Nanobody mutations against a Burkholderiaceae response regulatory domain

The target is a response regulatory domain-containing protein from Burkholderiaceae, possibly a single domain of it: MNTARPLDRGTIVLIEDDAHTREALSTLLSDLGATVLAVADAEDGCATAIEALPDAVICDIVLPGMDGFYLIQSLREHEIRHGVEPAVAIALTGHDDEVHRLRSFAEGFQHFLTKPADIDALVAVLTAAINRRAR

The starting nanobody, numbered sequentially rather than by an antibody scheme: EVQLVESGGGLVQPGGSLRLSCAASGFTLSDDYMHWVRQAPGKGLEWIGRISNSGGTTYAPSLKSLVTISRDNSKNTLYLQMNSLRAEDTATYYCVREPADGGGNSSLHWGQGTTVTVSS

Folding the sequences together gives this model.
């Protein structure tokens, strides 16, 4: 594994409505080796994740229109129905209250990070997700 | 002062049913989002579901067929109906108020909890 590109061969779907944040995270993760499929809303995010079968999904739970809980519910339902290995799902939010955190885990997120994202924590989670699939 | 008081816990046999109550005071229960959360002995907190200010309910997928959240606005009381109880449902059950205007952890109000024991 190339330690300068720890996310090499990884596919990540990123759902973030703020264009600046979406571009910044996409660039960072791409520079670390990932293929990043970035979208602005939950509906496009779910469709993209179902088609691409990514190693990981990063989703803001507060989104205009359908929220990140809609996305994770739809994605987990699809994965169960079709026998697909679940993507590692990371909630990323500006709201860090305990109820939203607990709901995130119950709905199928494995990780909960607050904005602004701790890049080291995010990369560690993504690296583990990519390595799980590369076996 | 906002208060949430859970009741209705106790000992129940596997396969049984139980309805928990959460009596609210200091606010109008139907103005806000109300949640049920549980904590099994030695385990972390687990979200069960919520009822929105409009009355819509959402549940944790693993519990969706086993639980129902409802409220009685005339009594300012929230309910959790649990069916087909199993040993793993042994926990302390909390109701939690999430104000509709948001505000993070400092705005949440938790009840004291009521304990359910499912004896195998």

All structures and outcomes here come from computation, and none has been measured.

The first mutant, Arg50Trp in CDR2 with Gly104His in CDR3, ranks about level with the starting design. Binder Arg50 lies near target Arg103, two positive charges side by side, whereas the tryptophan rests against that arginine. His104 trades the glycine's faint contact with target Asp97 for a hydrogen bond to the backbone of target Gly94. These plausible contacts bring no net gain, and the starting design remains the incumbent.

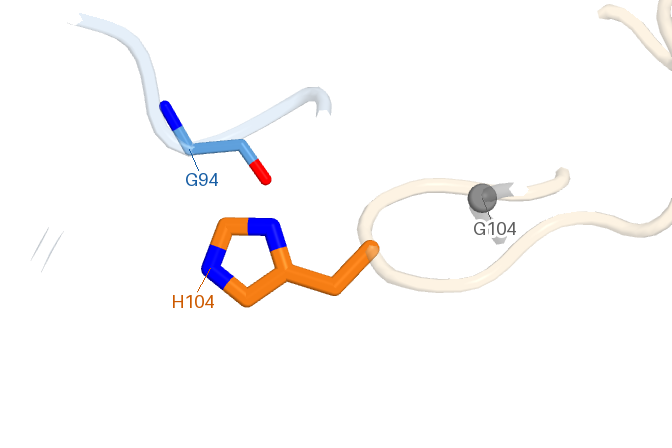
Gly104His beside target Gly94, with the old residue in gray, the new one in orange and the target's residues in blue. Each close-up shows one of several predicted models, with close polar atoms joined by dashes; the text counts only contacts that most of the models share.

His35Val in CDR1 with Glu98His in CDR3 scores far below the incumbent. Beforehand, binder His35 sits against target Val99, and binder Glu98 grazes target His100. The mutant cannot be placed reliably on the target. A shorter valine might fail to reach Val99, but either mutation could be responsible.

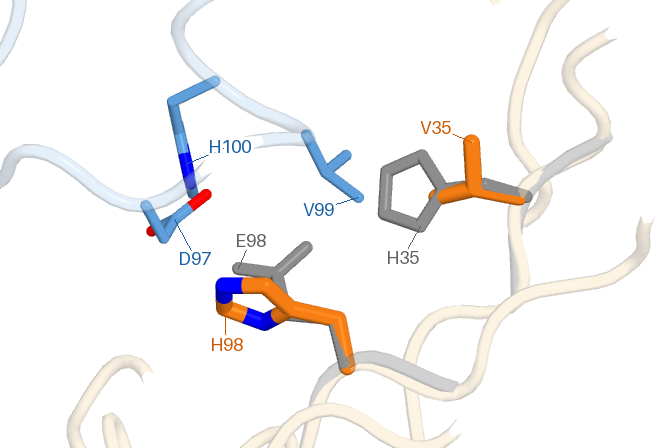
Glu98His and His35Val with target Asp97, Val99 and His100.

Pairing Arg50Lys with Glu98Asp ranks much lower than the incumbent, and no dependable complex emerges. Both mutations conserve charge. Lysine would keep a positive group near target Arg103, while aspartate would shorten the reach toward target His100, so side-chain length or shape may matter here as well as charge.

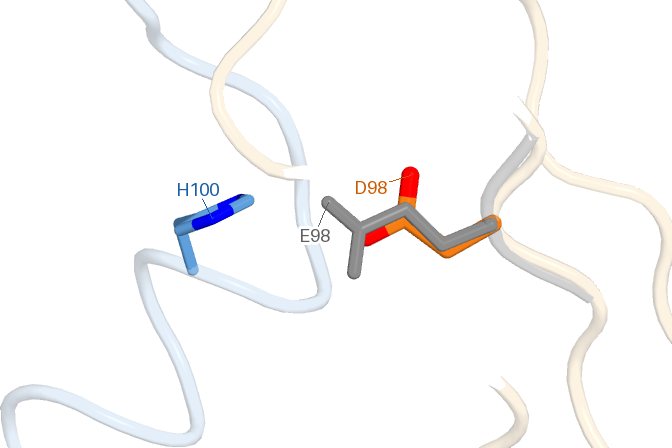
Binder Glu98Asp next to target His100.

Asn105Pro with Leu108Gln, both in CDR3, scores below the incumbent. Binder Asn105 lies against target Asp97 and Glu98 and hydrogen bonds to the latter's backbone, while binder Leu108 covers target Val99. The mutant's placement is uncertain. Proline cannot donate that hydrogen bond and glutamine is a more polar neighbor for valine, so both may contribute.

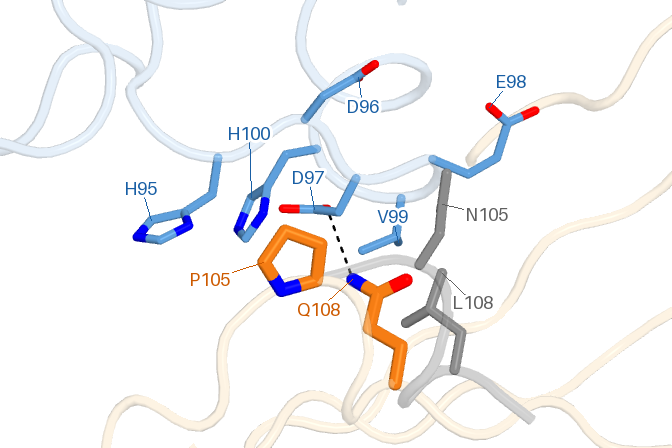
Leu108Gln and Asn105Pro along the target stretch from His95 to His100.

With Gly104Arg and Asn105Tyr, the nanobody ranks far lower. The original pair runs alongside target Asp97 and Glu98, and the mutant has no clear docking position. Arginine might seem suited to those acids, but two bulky residues may crowd the loop or cost it the hydrogen bond from Asn105.

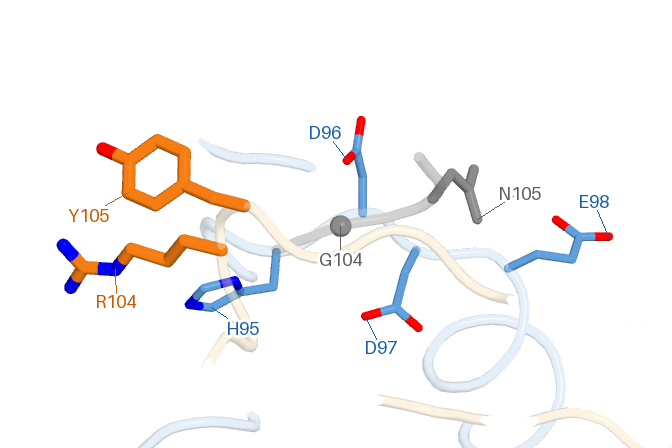
Asn105Tyr and Gly104Arg with target His95, Asp96, Asp97 and Glu98.

His35Tyr with Thr58Asn in CDR2 scores far below the incumbent. Binder His35 contacts target Val99, whereas Thr58 only brushes target Gln73, Arg103 and Glu107. There is no trustworthy model of the new contacts. Tyrosine may be too large for the space beside Val99, although its effect is not separated from that of Asn58.

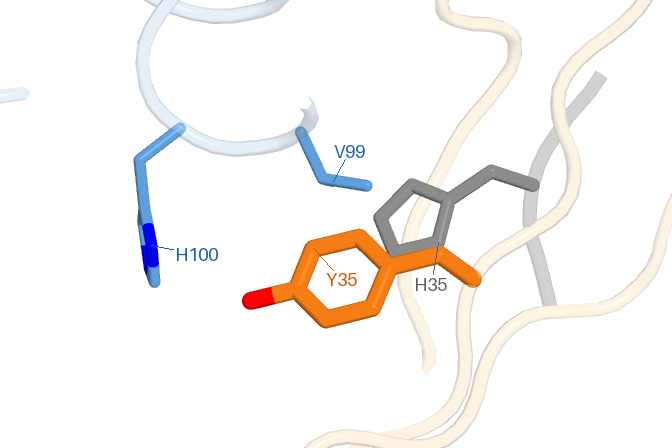
His35Tyr near target Val99 and His100.

Combining Arg50Trp with Glu98Asn ranks much lower, with no settled arrangement on the target. The replaced residues face target Arg103 and His100, respectively. Because Trp50 is tolerated alongside His104 in the first mutant, suspicion falls on the loss of binder Glu98, light as its contact is.

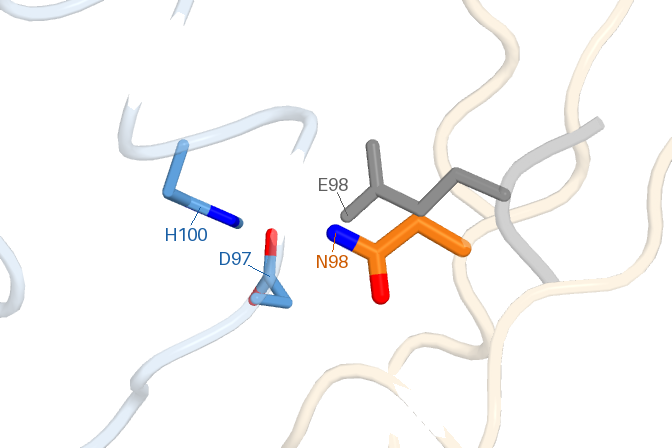
Binder Glu98Asn with target Asp97 and His100.

Leu29Ile in CDR1 with Gly104Val scores far below the incumbent. Binder Leu29 has no consistent target contact, Gly104 just reaches target Asp97, and the mutant's position is unresolved, so contacts explain little. Branching close to the backbone could distort either loop.

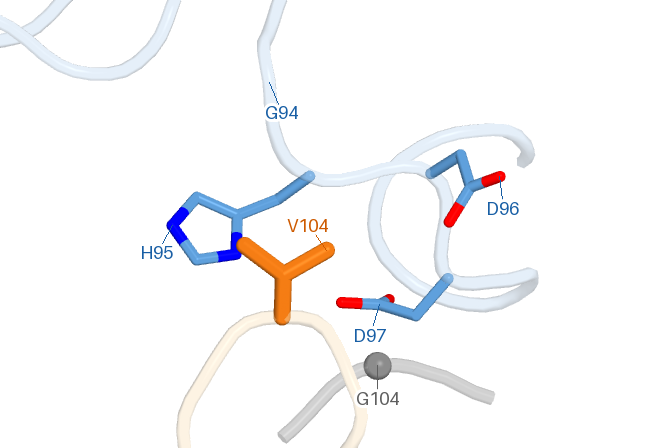
Gly104Val beside target Gly94, His95, Asp96 and Asp97.

Arg50Glu with Leu108Lys ranks higher than the incumbent. Glu50 forms a salt bridge with target Arg103, replacing a pair of like charges with opposite ones. Lys108 gives up the leucine's contact with target Val99 and only skims target Glu98. Elsewhere, binder Glu98 gains a hydrogen bond to target His100, and framework Trp110 loses contact with target Glu98. The charge reversal is an appealing explanation, though it is not tested alone. Both mutations carry forward in the new incumbent.

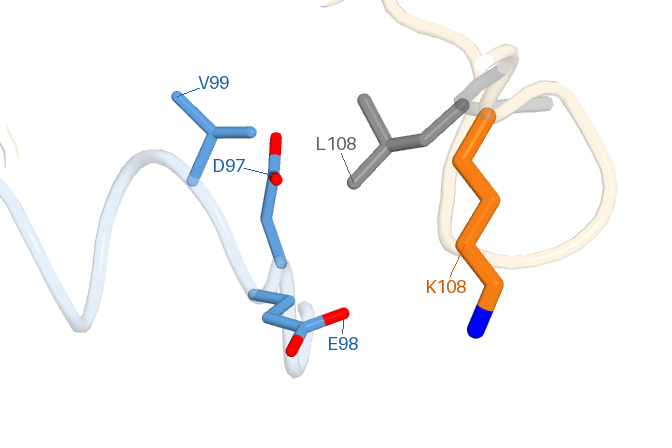
Leu108Lys with target Asp97, Glu98 and Val99.

Glu98Tyr with Lys108His scores below this incumbent. Binder Glu98 hydrogen bonds to target His100 but also sits near the negative target Asp97. Tyrosine removes that charge pairing and lies against both residues, without the hydrogen bond. His108 also meets Asp97, in place of lysine's light touch on target Glu98. The added packing apparently does not make up for the lost bond or the lysine's charge.

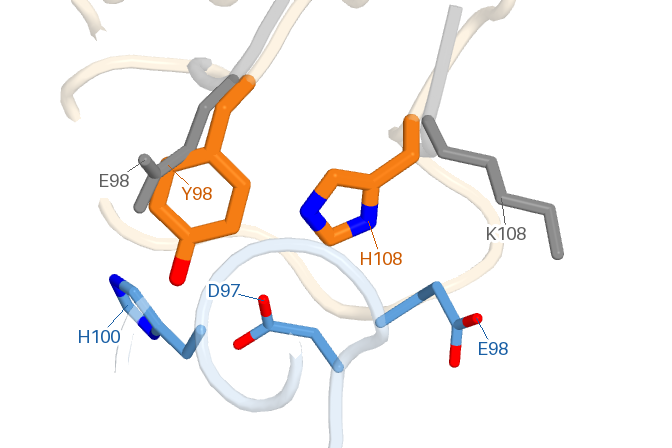
Binder Glu98Tyr and Lys108His with target Asp97, Glu98 and His100.

When Glu98Tyr is paired with Asn105Gln, the mutant ranks lower. Tyr98 now hydrogen bonds to target Asp97 and presses against it, Val99 and His100. At binder position 105, neither the incumbent's asparagine nor the glutamine holds a stable contact. Both tyrosine mutants lack the bond to His100, which suggests that it is worth keeping.

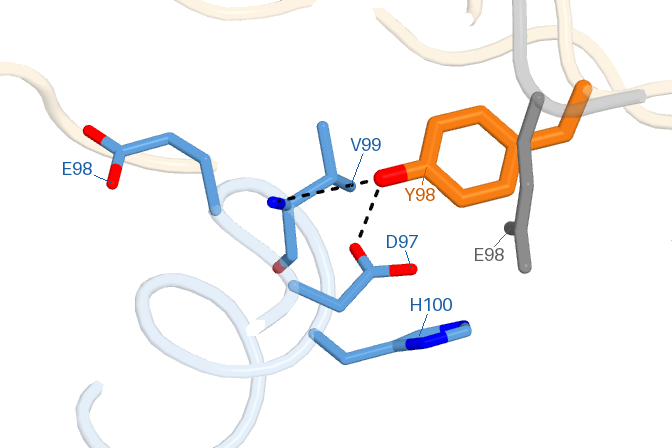
Binder Glu98Tyr among target Asp97, Glu98, Val99 and His100.

His35Leu with Glu50Gln scores far below the incumbent and yields no reliable complex. Neutral glutamine cannot keep the salt bridge to target Arg103. Leucine could in principle suit target Val99, but it lacks the flat, polar ring of the histidine it replaces. Either loss may matter.

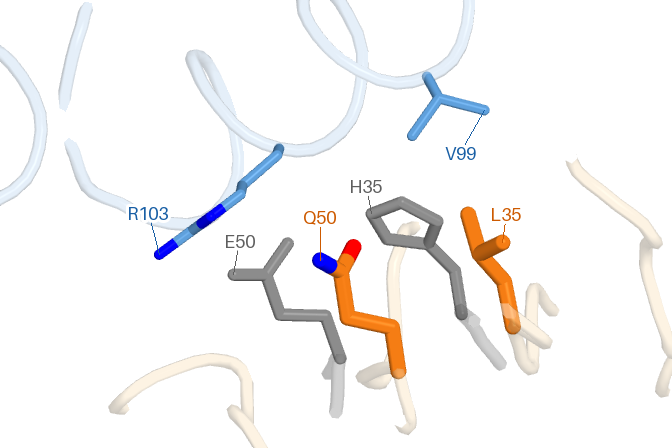
His35Leu and Glu50Gln with target Val99 and Arg103.

The mutant carrying His35Leu and the CDR3 mutation Gly103Ile ranks much lower, its docking uncertain. Binder Gly103 has no regular target partner, so isoleucine may act through loop shape. Glu50 is retained this time, which adds to the suspicion that His35 is hard to replace beside target Val99.

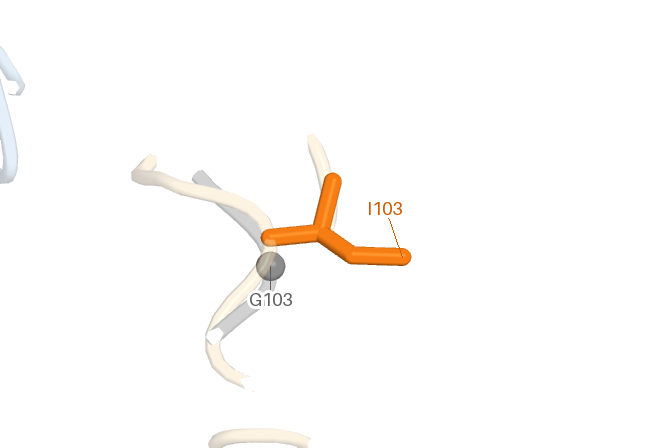
Binder Gly103Ile, with no target residue near enough to be drawn.

Glu98Gln with Asn105Tyr scores below the incumbent. Gln98 is close to glutamate in size, yet keeps only a glancing contact with target His100 and no hydrogen bond. Tyr105 just reaches target Asp97, where the asparagine has no lasting contact. Losing the bond to His100 again seems to outweigh any relief from removing a negative charge near Asp97.

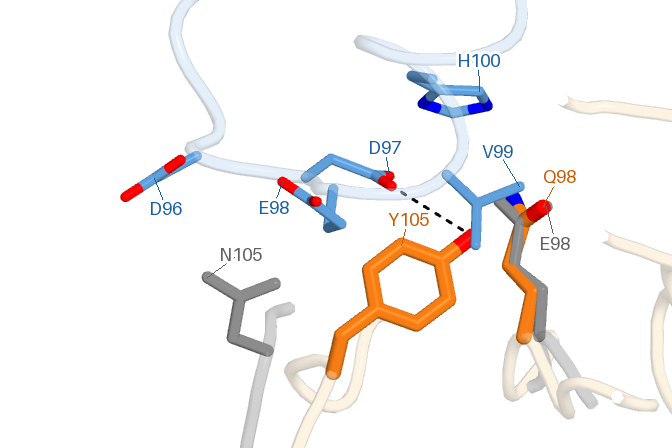
Binder Asn105Tyr and Glu98Gln along target Asp96 to His100.

Glu50Asp with Thr58Asp ranks about the same as the incumbent, which stays in place. Asp50 preserves the salt bridge to target Arg103. Asp58 turns threonine's marginal contacts into packing and a second salt bridge with the same arginine. One acidic partner may already supply most of the available benefit.

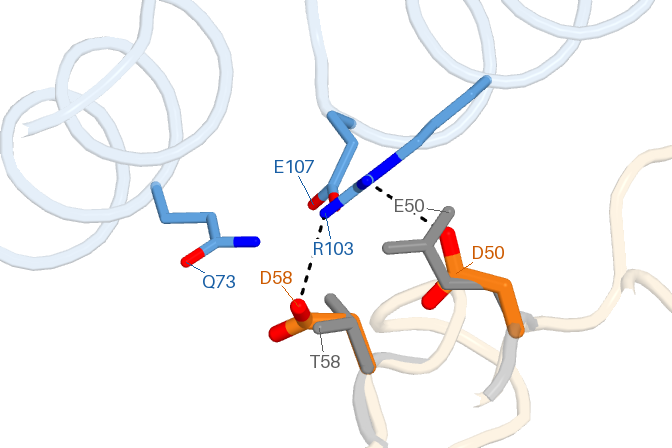
Thr58Asp and Glu50Asp with target Gln73, Arg103 and Glu107.

Ser52Asn in CDR2 with Gly103Tyr scores above the incumbent. Binder position 52 has no persistent target contact before or after, while Tyr103 lays its ring against target His95, a contact glycine lacks. The neighboring loop engages too: the Gly104 backbone hydrogen bonds to target Asp97, and Asn105 rests on Asp97 and makes a backbone-to-backbone hydrogen bond with target Asp96. Binder Pro61 and Val96 lose their contacts with target Glu107 and Val99, respectively. The closer CDR3 fit probably explains the gain, though an indirect role for Asn52 is not excluded. This mutant becomes the incumbent.

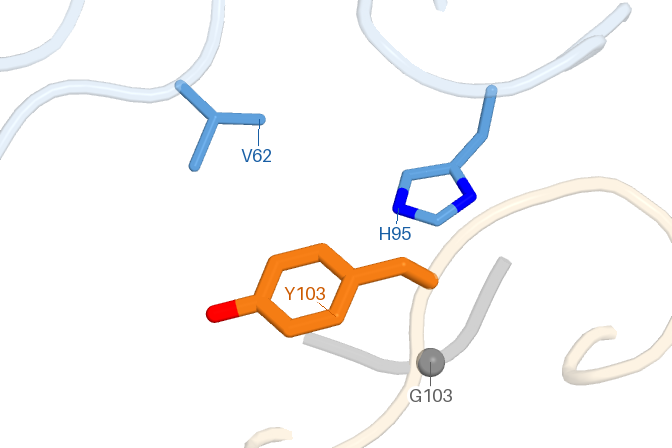
Binder Gly103Tyr with target Val62 and His95.

Adding Glu50Asp and Thr58His gives a mutant that ranks lower. Asp50 still bridges to target Arg103, and His58 leans on that arginine, which threonine hardly reaches. Binder Val37, Val96 and Glu98 gain packing against target Leu102, Val99 and His100, respectively. However, binder Tyr103 leaves target His95, and the backbone bonds from Gly104 to target Asp97 and from Asn105 to target Asp96 disappear. The CDR2 changes may shift the nanobody at the expense of CDR3.

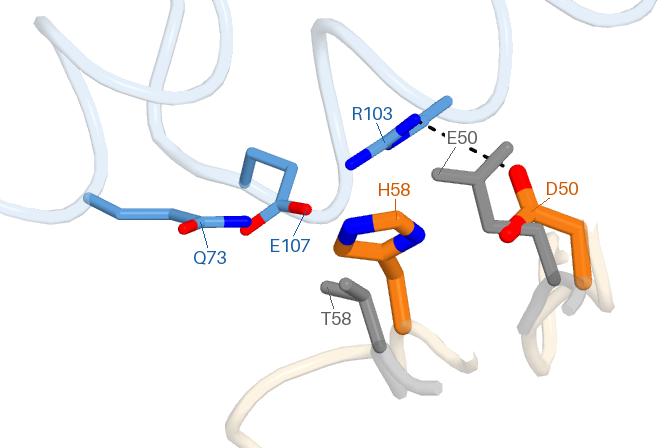
Thr58His and Glu50Asp with target Gln73, Arg103 and Glu107.

Thr58Val with Gly104Leu scores far below the incumbent. Val58 makes the same faint contacts as threonine. Leu104 loses the backbone bond to target Asp97 and finds no stable substitute, and Asn105 loses its bonds to target Asp96. Binder Leu45 and Trp110 gain contact with target Glu98, binder Val96 regains target Val99, and binder Glu98 no longer sits near Asp97, but these changes do not compensate. Disruption of the CDR3 hydrogen bonds is the likely cause.

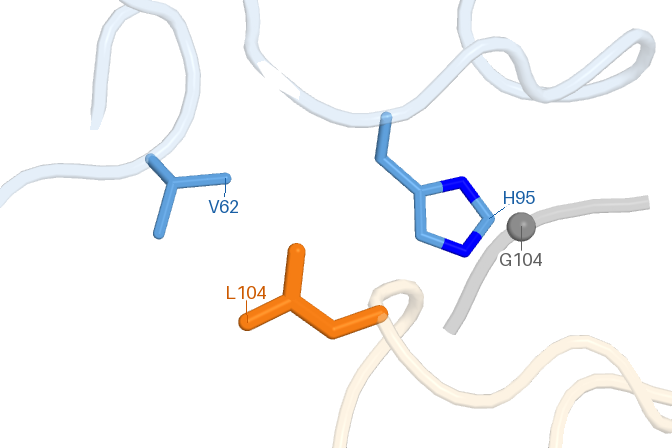
Gly104Leu with target Val62 and His95.

The best design overall carries Arg50Glu, Ser52Asn, Gly103Tyr and Leu108Lys. It ranks far higher than the start, and its interface is predicted with confidence. Its sequence is: EVQLVESGGGLVQPGGSLRLSCAASGFTLSDDYMHWVRQAPGKGLEWIGEINNSGGTTYAPSLKSLVTISRDNSKNTLYLQMNSLRAEDTATYYCVREPADGYGNSSKHWGQGTTVTVSS

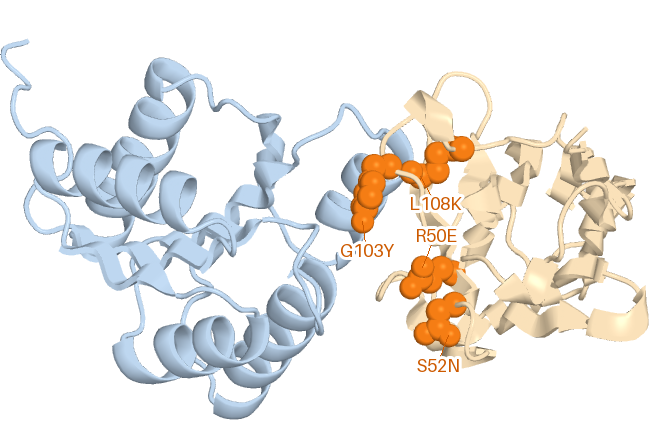
The whole final complex, with the target in pale blue, the binder in pale orange and side chains that differ from the start as orange spheres.

The predictions favor an acidic side chain at binder position 50, facing target Arg103, with no evident benefit from a second acid at 58. In CDR3 they favor Glu98 hydrogen bonding to target His100, an aromatic Tyr103 against target His95, and Gly104 and Asn105 forming hydrogen bonds along target Asp96 to Glu98. Lys108 supplies a long, positive side chain that, in the final model, bridges to target Asp97 and lies on Val99. Binder His35 and Trp110 also cover target Val99, while the hydrophobic framework residues Leu45 and Trp47 cover target Leu102, with Trp47 extending to target Arg103 and Glu107.

The predictions argue against replacing binder His35, Glu98 or Asn105, since every mutant that does so ranks lower. Gly104 is also best kept: the mutant with histidine holds level, but those with arginine, valine or leucine score far below their incumbents. Extra packing elsewhere appears a poor trade for the CDR3 backbone bonds. Because all mutations come in pairs, these preferences for single positions remain inferences.